# Designing a minibinder against the organic solvent tolerance-like N-terminal domain-containing protein from Brumimicrobium

Target sequence: MKFLIYFIFAVSLNISYAQTKVYKGNSNSHFDILYTIKNNKVYRGSSTSFTNIAYTIAENKIYEGNSTSYTDVLYTVKGNHVYKGNSTSFTDILYTFDDQKIYKNDSKSFTDILFTRMKNKLFFGNSTQFTDCIISFNGEISMPVIAILIGPY

Starting binder sequence: SEMELAREAVRKSPDIKGKPGVTFEILKVRFFRKKDKKGKLRRRARVVFLVTDSKGQMLKLRNLSLD

Computed backbone of the complex, before any changes:
């Protein structure tokens, strides 16, 4: 009986992270949900209605709305860079990222750190102080997706 | 105050200016000094803010650099 209960709990826990919620600030309140991420779509707010789709993620590109048209590409991800538009030109680099930091432009200088990630929280600047937390996550999310949710600096 | 300066700068940004019914909420602001190409110390700011439409639906998050 104990092992059956453990398996059911483990399966339920995995299912509960099938969607990612993005919260304003250091929060897990439903009222603070900014985005919901399900499959390859980013939805505004808590709804997964198709009318709430803000972005579509396909391959290495982020598209505006519910689209995979090349004319709707907002960002391209290649290597550790996020590029503006349908481009991988070095002059179109918006962000550089690693597992912990989002940097402005083509930079890894500490003075160019825009945001710091620790676990399921994103912090303003080179900080992990709770008063610098600007968004929180519940679920899986990659650094380039986090970067595009805040938009260009 | 610094917050009032940040709000005014956000109101003038392309995300807000000229867009009726659009509102915003500043999540974080930081002022700092940085030398320009001529070595002159310039006051700068970075602002993260939320843009909301007239129906209260969140439109986008923005990260704005100010001079």
């Amino acid at each position: 009986m104990k092992f059956l209960i453990y398996f059911i709990f483990a399966v339920s826990l995995n299912i509960s992270y099938a969607q990612t919620k993005v919260y304003k600030g250091n929060s897990n309140s439903h009222f603070d949900i900014l985005y919901t991420i399900k499959n390859n779509k980013v939805y505004r707010g808590s709804s997964t209605s198709f009318t709430n789709i803000a972005y579509t993620i396909a391959e290495n590109k982020i598209y505006e709305g519910n689209s995979t048209s090349y004319t709707d590409v907002l960002y391209t991800v290649k290597g550790n860079h996020v590029y503006k538009g349908n481009s991988t030109s070095f002059t179109d680099i918006l962000y550089t990222f690693d597992d912990q930091k989002i940097y402005k432009n083509d930079s890894k200088s500490f003075t160019d750190i825009l945001f710091t990630r620790m676990k399921n929280k994103l912090f303003f600047g080179n900080s992990t102080q709770f008063t610098d937390c600007i968004i929180s996550f519940n679920g899986e999310i990659s650094m380039p997706v986090i970067a595009i949710l805040i938009g260009p600096y | 105050s610094e917050m009032e300066l940040a709000r005014e700068a956000v109101r003038k940004s392309p995300d807000i200016k000229g867009k009726p019914g659009v509102t915003f909420e500043i999540l974080k602001v930081r002022f700092f000094r940085k030398k320009d190409k001529k070595g002159k110390l310039r006051r700068r700011a970075r602002v993260v803010f939320l843009v909301t439409d007239s129906k209260g639906q969140m439109l986008k998050l923005r990260n704005l650099s100010l001079d």

All structures here are computed, and every change in binding is a prediction rather than a measurement.

## S65L

S65L, in the binder's third strand, is predicted to leave binding about the same. The serine only grazes the target's Y153, whereas leucine rests against it. This added hydrophobic contact seems to be worth little, and the starting design remains the best so far.

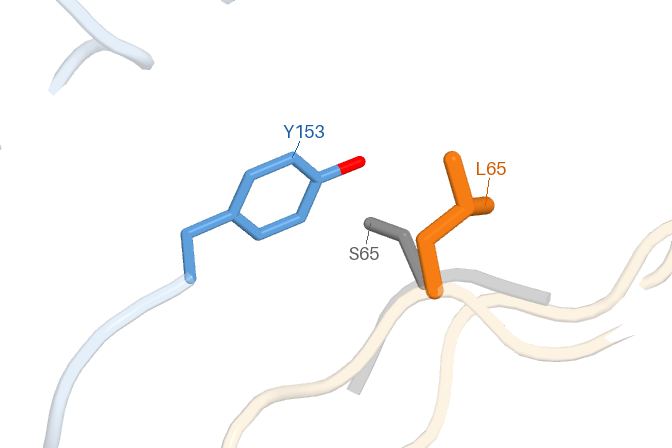
S65L beside the target's Y153, with the old side chain in gray, the new one in orange and target residues in blue. Dashes in these pictures mark polar contacts in a single prediction; the text follows the consensus of the predictions, so the two can differ.

## M3L

M3L, in the binder's first helix, is predicted to be harmless but no help. Neither methionine nor leucine makes lasting contact with the target. Elsewhere, a salt bridge appears between the binder's K34 and the target's D112, without apparent benefit. M3 stays.

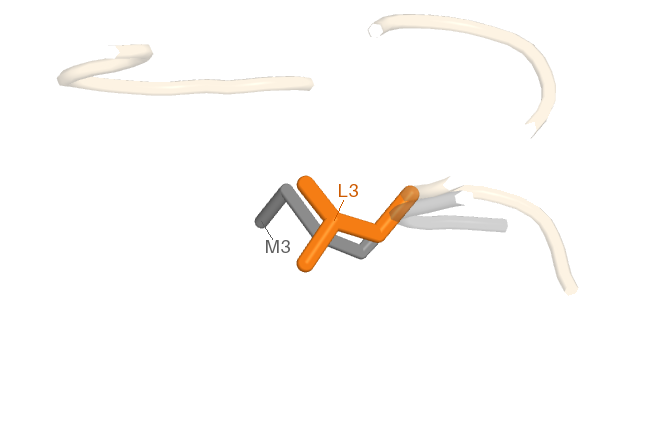
M3L, with no target residue near enough to be drawn.

## N63Y and S65I

With N63Y and S65I, both in the third strand, the mutant is predicted to bind about as well as the starting design. N63 lies against the target's F115 and Y153 and forms a backbone hydrogen bond with its I150. Tyrosine loses that bond but spreads across the target's Y95, L114, F115, I150 and G151, while I65 meets the target's K104.

Further along the strand, the binder's L59 loses its backbone hydrogen bond to the target's R44. The gains and losses may cancel, and neither mutation is kept.

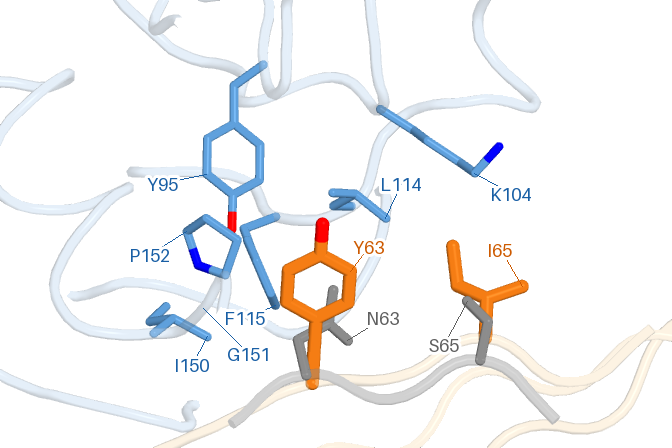
N63Y and S65I among the target's Y95, K104, L114, F115 and I150.

## D15E

D15E, in a binder loop, gives a better predicted binder. Neither acidic side chain holds a contact with the target, but the binder shifts its position. Its L59 now lies against the target's L34, and its L61 against the target's F115. Its M58 leaves the target's L34 and Y35, and its R46 comes near the like-charged K104 of the target.

The new hydrophobic contacts may account for the gain, though they do not explain how one extra methylene in a loop moves the binder. This mutant becomes the best design so far.

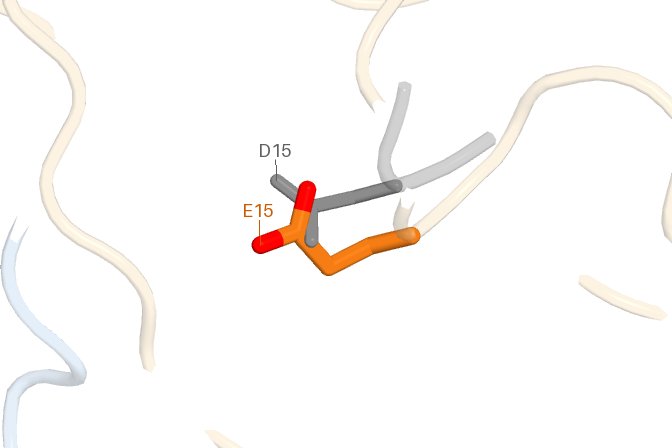
D15E, with no target residue close enough to show.

## L61V

L61V, in the third strand, is predicted to diminish binding. The leucine contacts the target's L114 and F115, and its backbone hydrogen-bonds to that of the target's I150. Valine touches F115, I150 and Y153 but loses both L114 and the hydrogen bond. The binder's L59 also leaves the target's L34.

Valine generally suits strands, but its short, branched side chain may seat this one less well against the target. L61 stays.

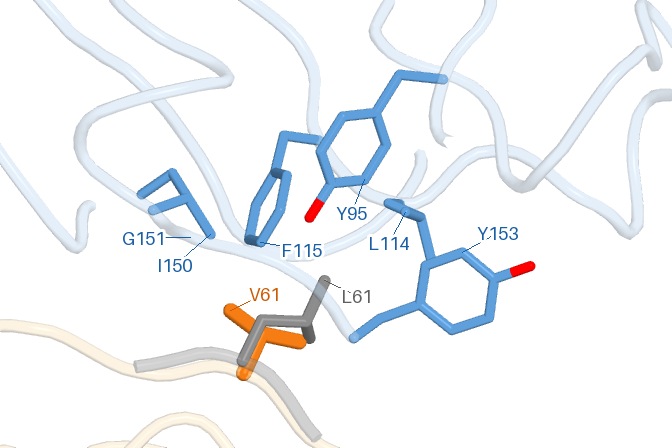
L61V with the target's L114, F115, I150 and Y153.

## N63Y

N63Y, now by itself and on the D15E background, is predicted to bind worse than the best design so far. Here N63 only brushes the target's K104 and Y153. Tyrosine reaches the target's L114 and F115, the binder shifts, and the binder's L61 loses F115.

The ring may be competing with L61 for the same hydrophobic surface, a cost that new polar contacts from the binder's R30 and R46 do not appear to repay. The mutation is dropped.

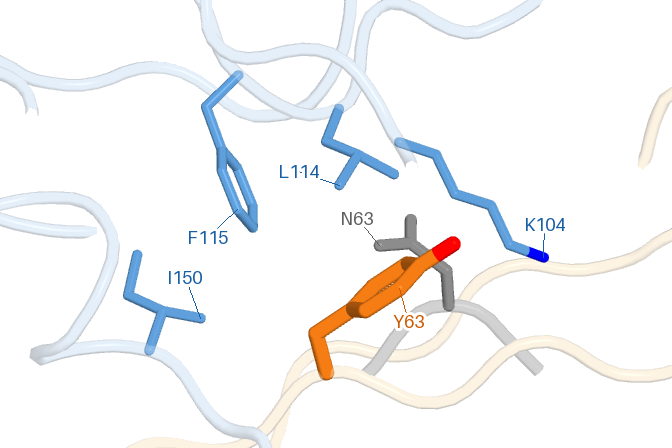
N63Y near the target's K104, L114, F115 and I150, with the old binder superimposed on the new pose.

## L61V and R62E

The third-strand pair L61V and R62E is predicted to be harmful. V61 again loses the target's L114 and the backbone bond to its I150. R62 donates a hydrogen bond to the backbone of the target's P152, which a glutamate side chain cannot do, and E62 finds no other partner.

Since L61V alone is already unfavorable, the share due to R62E is unclear. Neither is carried forward.

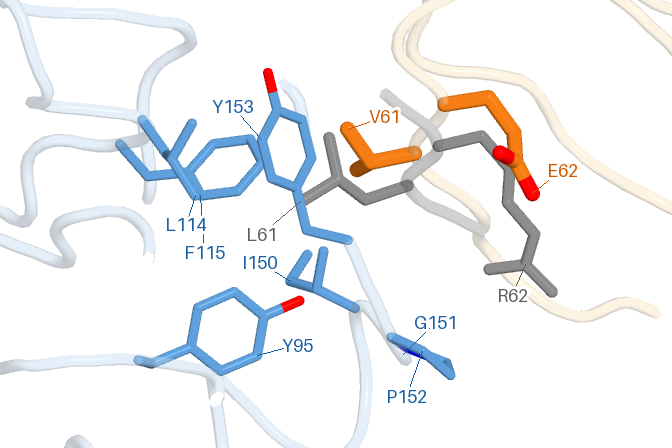
L61V and R62E with the target's L114, F115, I150, P152 and Y153.

## K55R

K55R, in a binder loop, makes little difference to predicted binding. The lysine skims the target's R44, while arginine lies more fully against it. That also brings two positive charges together, which may offset the extra contact. K55 stays.

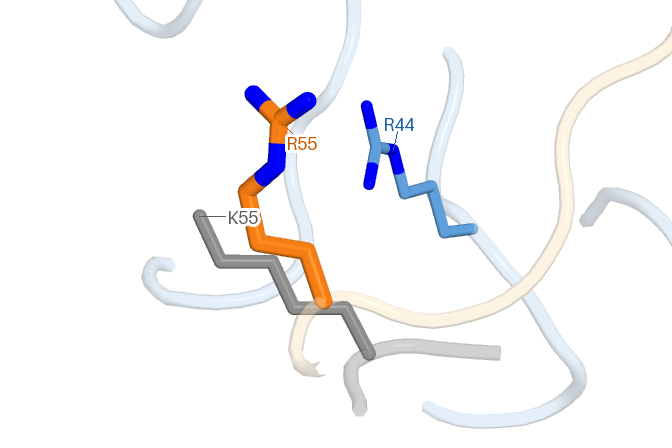
K55R next to the target's R44.

## R30M and L59K

Combining R30M in the first strand with L59K in the third yields a far poorer predicted binder. In the best design so far, R30 rests on the target's F124, and L59 sits against its L34 and I150. The mutant cannot be placed reliably on the target, so its contacts are unknown.

Putting a charged lysine against two hydrophobic side chains is a plausible cause, but losing the arginine could matter too. Both mutations are discarded.

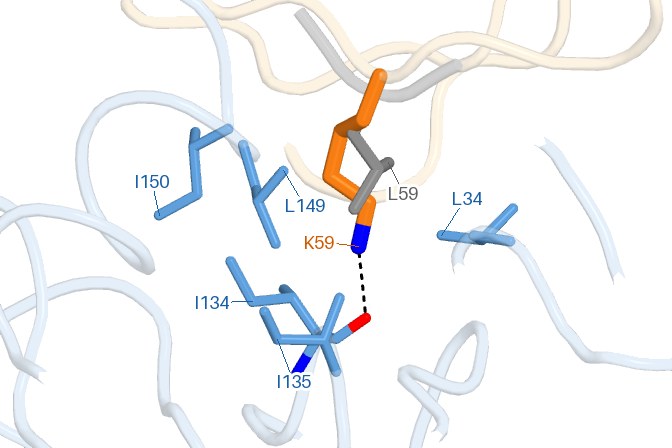
L59K among the target's L34, I134, I135, L149 and I150.

## K28H

K28H, in the first strand, is predicted to bind worse. Lysine and histidine both contact the target's F124, D132 and I134 and hydrogen-bond to the backbone of its T131, so the contacts do not explain the loss. One possibility is that a flexible, positive lysine suits the acidic D132 better than a mostly neutral ring does. K28 stays.

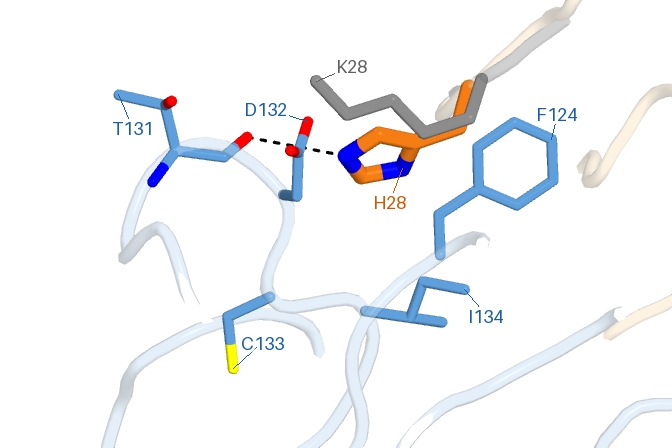
K28H with the target's F124, T131, D132 and I134.

## N63D

N63D, in the third strand, is predicted to boost binding. The asparagine makes only glancing contact with the target's K104 and Y153, whereas aspartate forms a salt bridge with K104.

The two side chains are nearly the same size, so the negative charge is the likely source of the gain. It may also ease the repulsion between the target's K104 and the binder's R46. The best design so far now carries D15E and N63D.

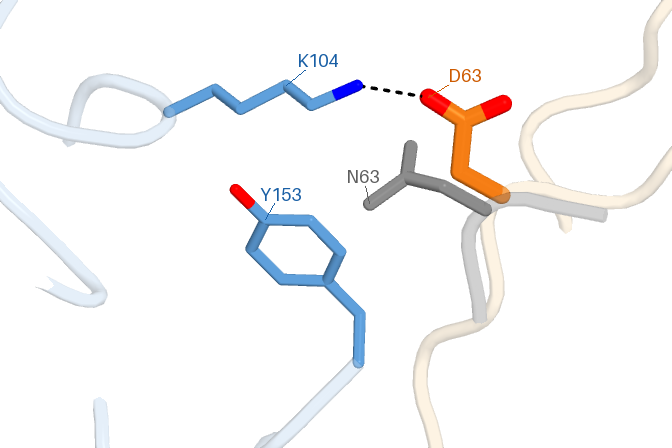
N63D beside the target's K104 and Y153.

## L61N

L61N is predicted to be roughly neutral. In the best design so far, the leucine touches the target's L114, F115 and Y153. Asparagine gives up L114 but keeps the other two, hydrogen-bonds to the target's Y95, and adds side-chain contact and a backbone hydrogen bond with its I150.

These bonds may compensate for the lost hydrophobic bulk, which would explain why asparagine is tolerated where valine is not. The mutant is not adopted.

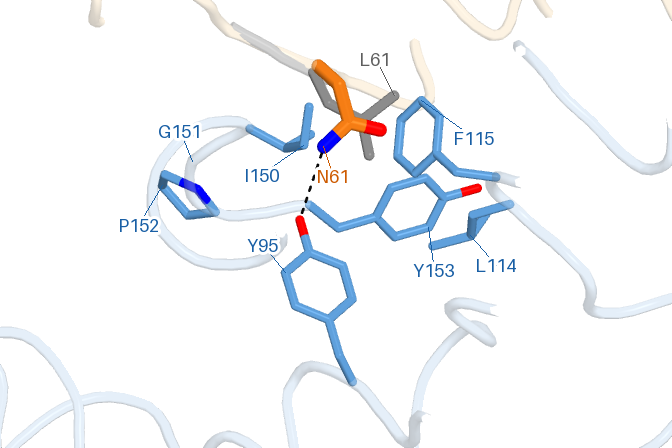
L61N with the target's Y95, L114, F115, I150 and Y153.

## M58S

M58S, in the third strand, leaves predicted binding essentially unchanged. The methionine leans on the target's R44, while the small serine just reaches its Y35. The binder's L59 picks up contact with the target's I150. A large side chain seems dispensable at position 58, but with no gain, M58 stays.

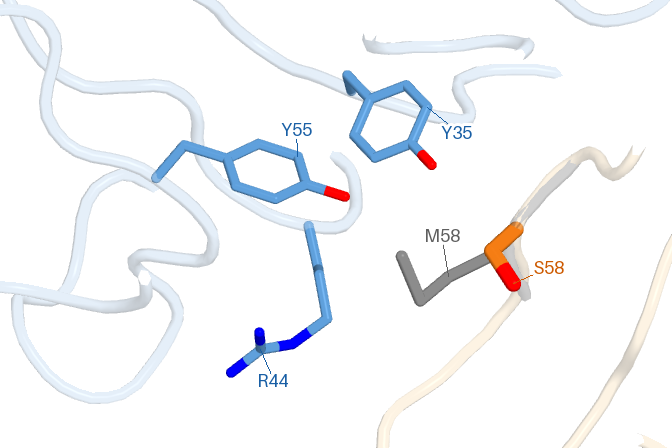
M58S near the target's Y35, R44 and Y55.

## R44W and L61N

Together, R44W in the binder's second strand and L61N in its third are predicted to be helpful. Binder position 44 holds no contact with the target as either arginine or tryptophan. N61 hydrogen-bonds to the target's Y95, touches its F115, and bonds to the backbone of its I150 through both main chain and side chain. Nearby, the binder's K60 gains contact with the target's Y153, and its D63 presses closer to the target's K104.

Because L61N alone is neutral, the gain seems to need R44W, either by itself or in partnership with N61. Tryptophan might act indirectly, by steadying the binder's sheet or removing a positive charge, but the contacts do not settle this. Both mutations join the best design so far.

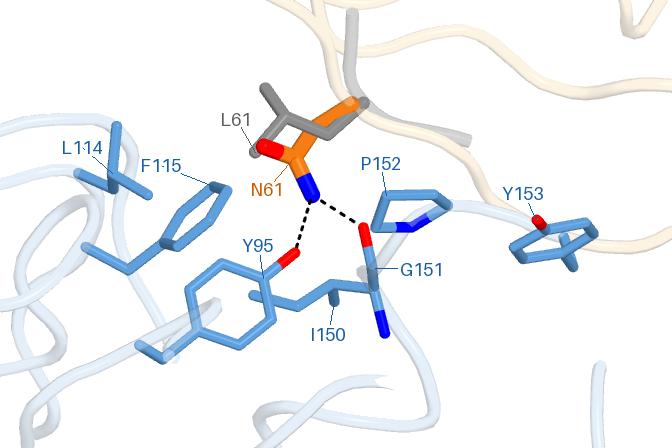
L61N, as it appears in the double mutant, with the target's Y95, F115 and I150.

## S54P

S54P, in a binder loop, has no appreciable effect on predicted binding. Neither residue engages the target, and the loop appears to tolerate the stiffer proline. The binder's D63 fits less closely against the target's K104, with no evident cost. S54 stays.

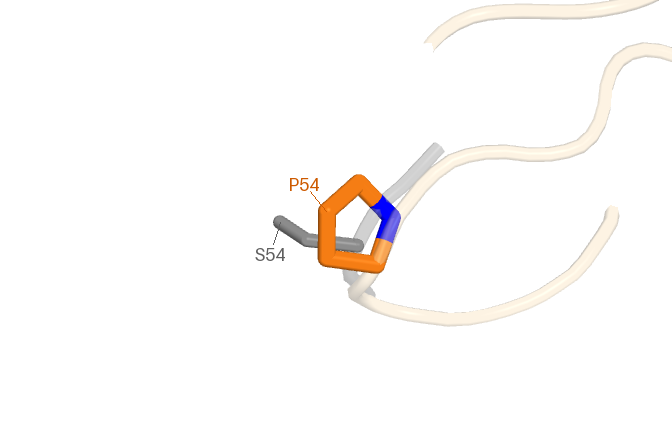
S54P, with no target residue within drawing range.

## D63L

D63L makes a poorer predicted binder. The aspartate's salt bridge with the target's K104 disappears, and leucine lies against the target's Y153 instead. The binder's K60 loses its own contact with Y153, and its N61 loses one hydrogen bond to the target's I150.

Although some contacts form elsewhere, the result agrees with the tyrosine and aspartate mutants: position 63 seems to gain more from charge pairing than from hydrophobic bulk. D63 stays.

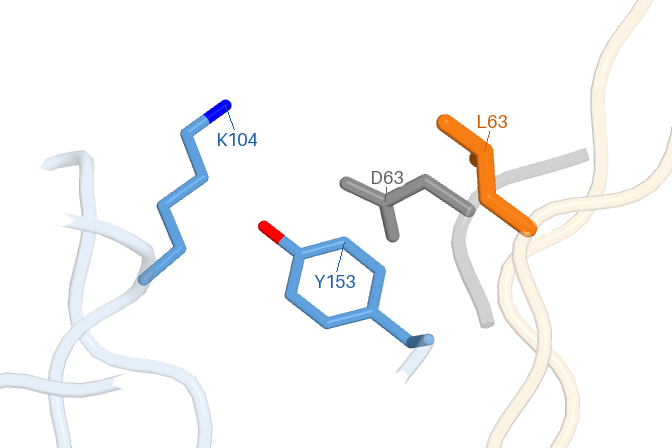
D63L with the target's K104 and Y153.

## R46K and L59V

R46K in the second strand and L59V in the third are together predicted to diminish binding. K46 keeps the arginine's contacts with the target's L114 and F124 but loses its hydrogen bond to the backbone of the target's T111. V59 still touches the target's L34, but it trades I150 for I135 and loses a backbone hydrogen bond to the target's Y35.

Each mutation preserves the general chemistry while shortening the side chain, and either could be responsible. Neither is kept.

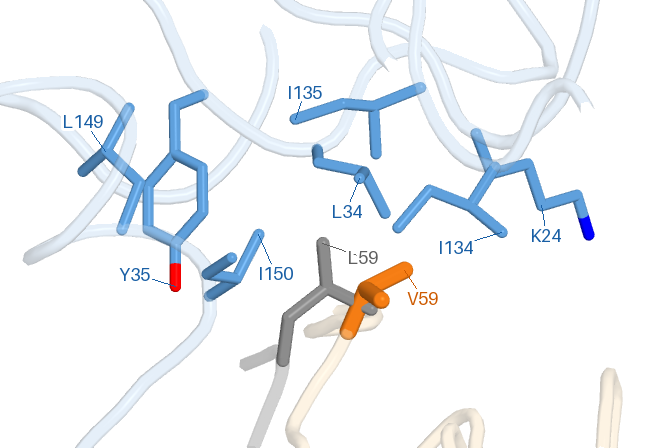
L59V with the target's L34, Y35, I135 and I150.

## L27I and K28P

With L27I and K28P, neighbors in the first strand, the mutant is predicted to bind worse. L27 rests against the target's K24, whereas isoleucine only brushes its I134. P28 retains the target's F124 and I134 but loses D132 and the hydrogen bond to T131.

Proline has no hydrogen-bond donor and tends to distort strands, making it a likely contributor, though the two effects cannot be separated. Both mutations are dropped.

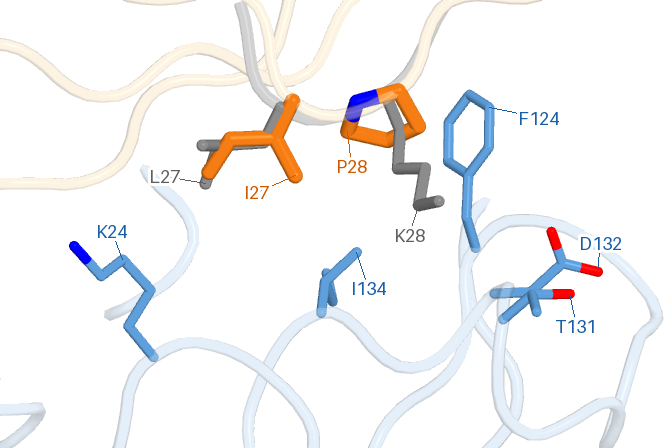
L27I and K28P with the target's K24, F124, T131, D132 and I134.

## The best design and what the target favors

The best design overall carries D15E, R44W, L61N and N63D. It is predicted to bind far better than the starting design, and its interface is modelled with confidence.

Final binder sequence: SEMELAREAVRKSPEIKGKPGVTFEILKVRFFRKKDKKGKLRRWARVVFLVTDSKGQMLKNRDLSLD

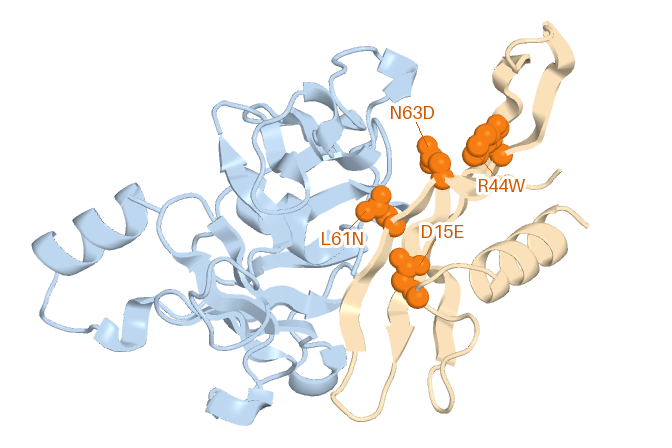
The final complex, with the target in pale blue, the binder in pale orange and the side chains that differ from the start as orange spheres.

The predictions favor a binder whose three strands cover the target's hydrophobic residues and add well-placed polar contacts. In the third strand, they favor leucine at 59 against the target's L34 and I150, and aspartate at 63 to pair with its K104. Position 61 accepts leucine or an asparagine that hydrogen-bonds to the target's Y95 and I150.

In the first two strands, long, positive side chains appear to suit the surface around the target's F124. The binder's K28 and R46 lie across it while hydrogen-bonding to the target backbone, and R30 rests there too. The binder's L27, V48 and L50 add nonpolar contact, though their individual importance is untested. Away from the interface, the predictions favor E15 and, alongside N61, W44, while the substitutions tried at binder positions 3, 54, 55, 58 and 65 matter little.

The predictions argue against valine at binder position 61, tyrosine or leucine at 63, and histidine at 28. Lysine or valine at 59, methionine at 30, lysine at 46, glutamate at 62, isoleucine at 27 and proline at 28 also warrant caution, although each appears only within an unfavorable pair.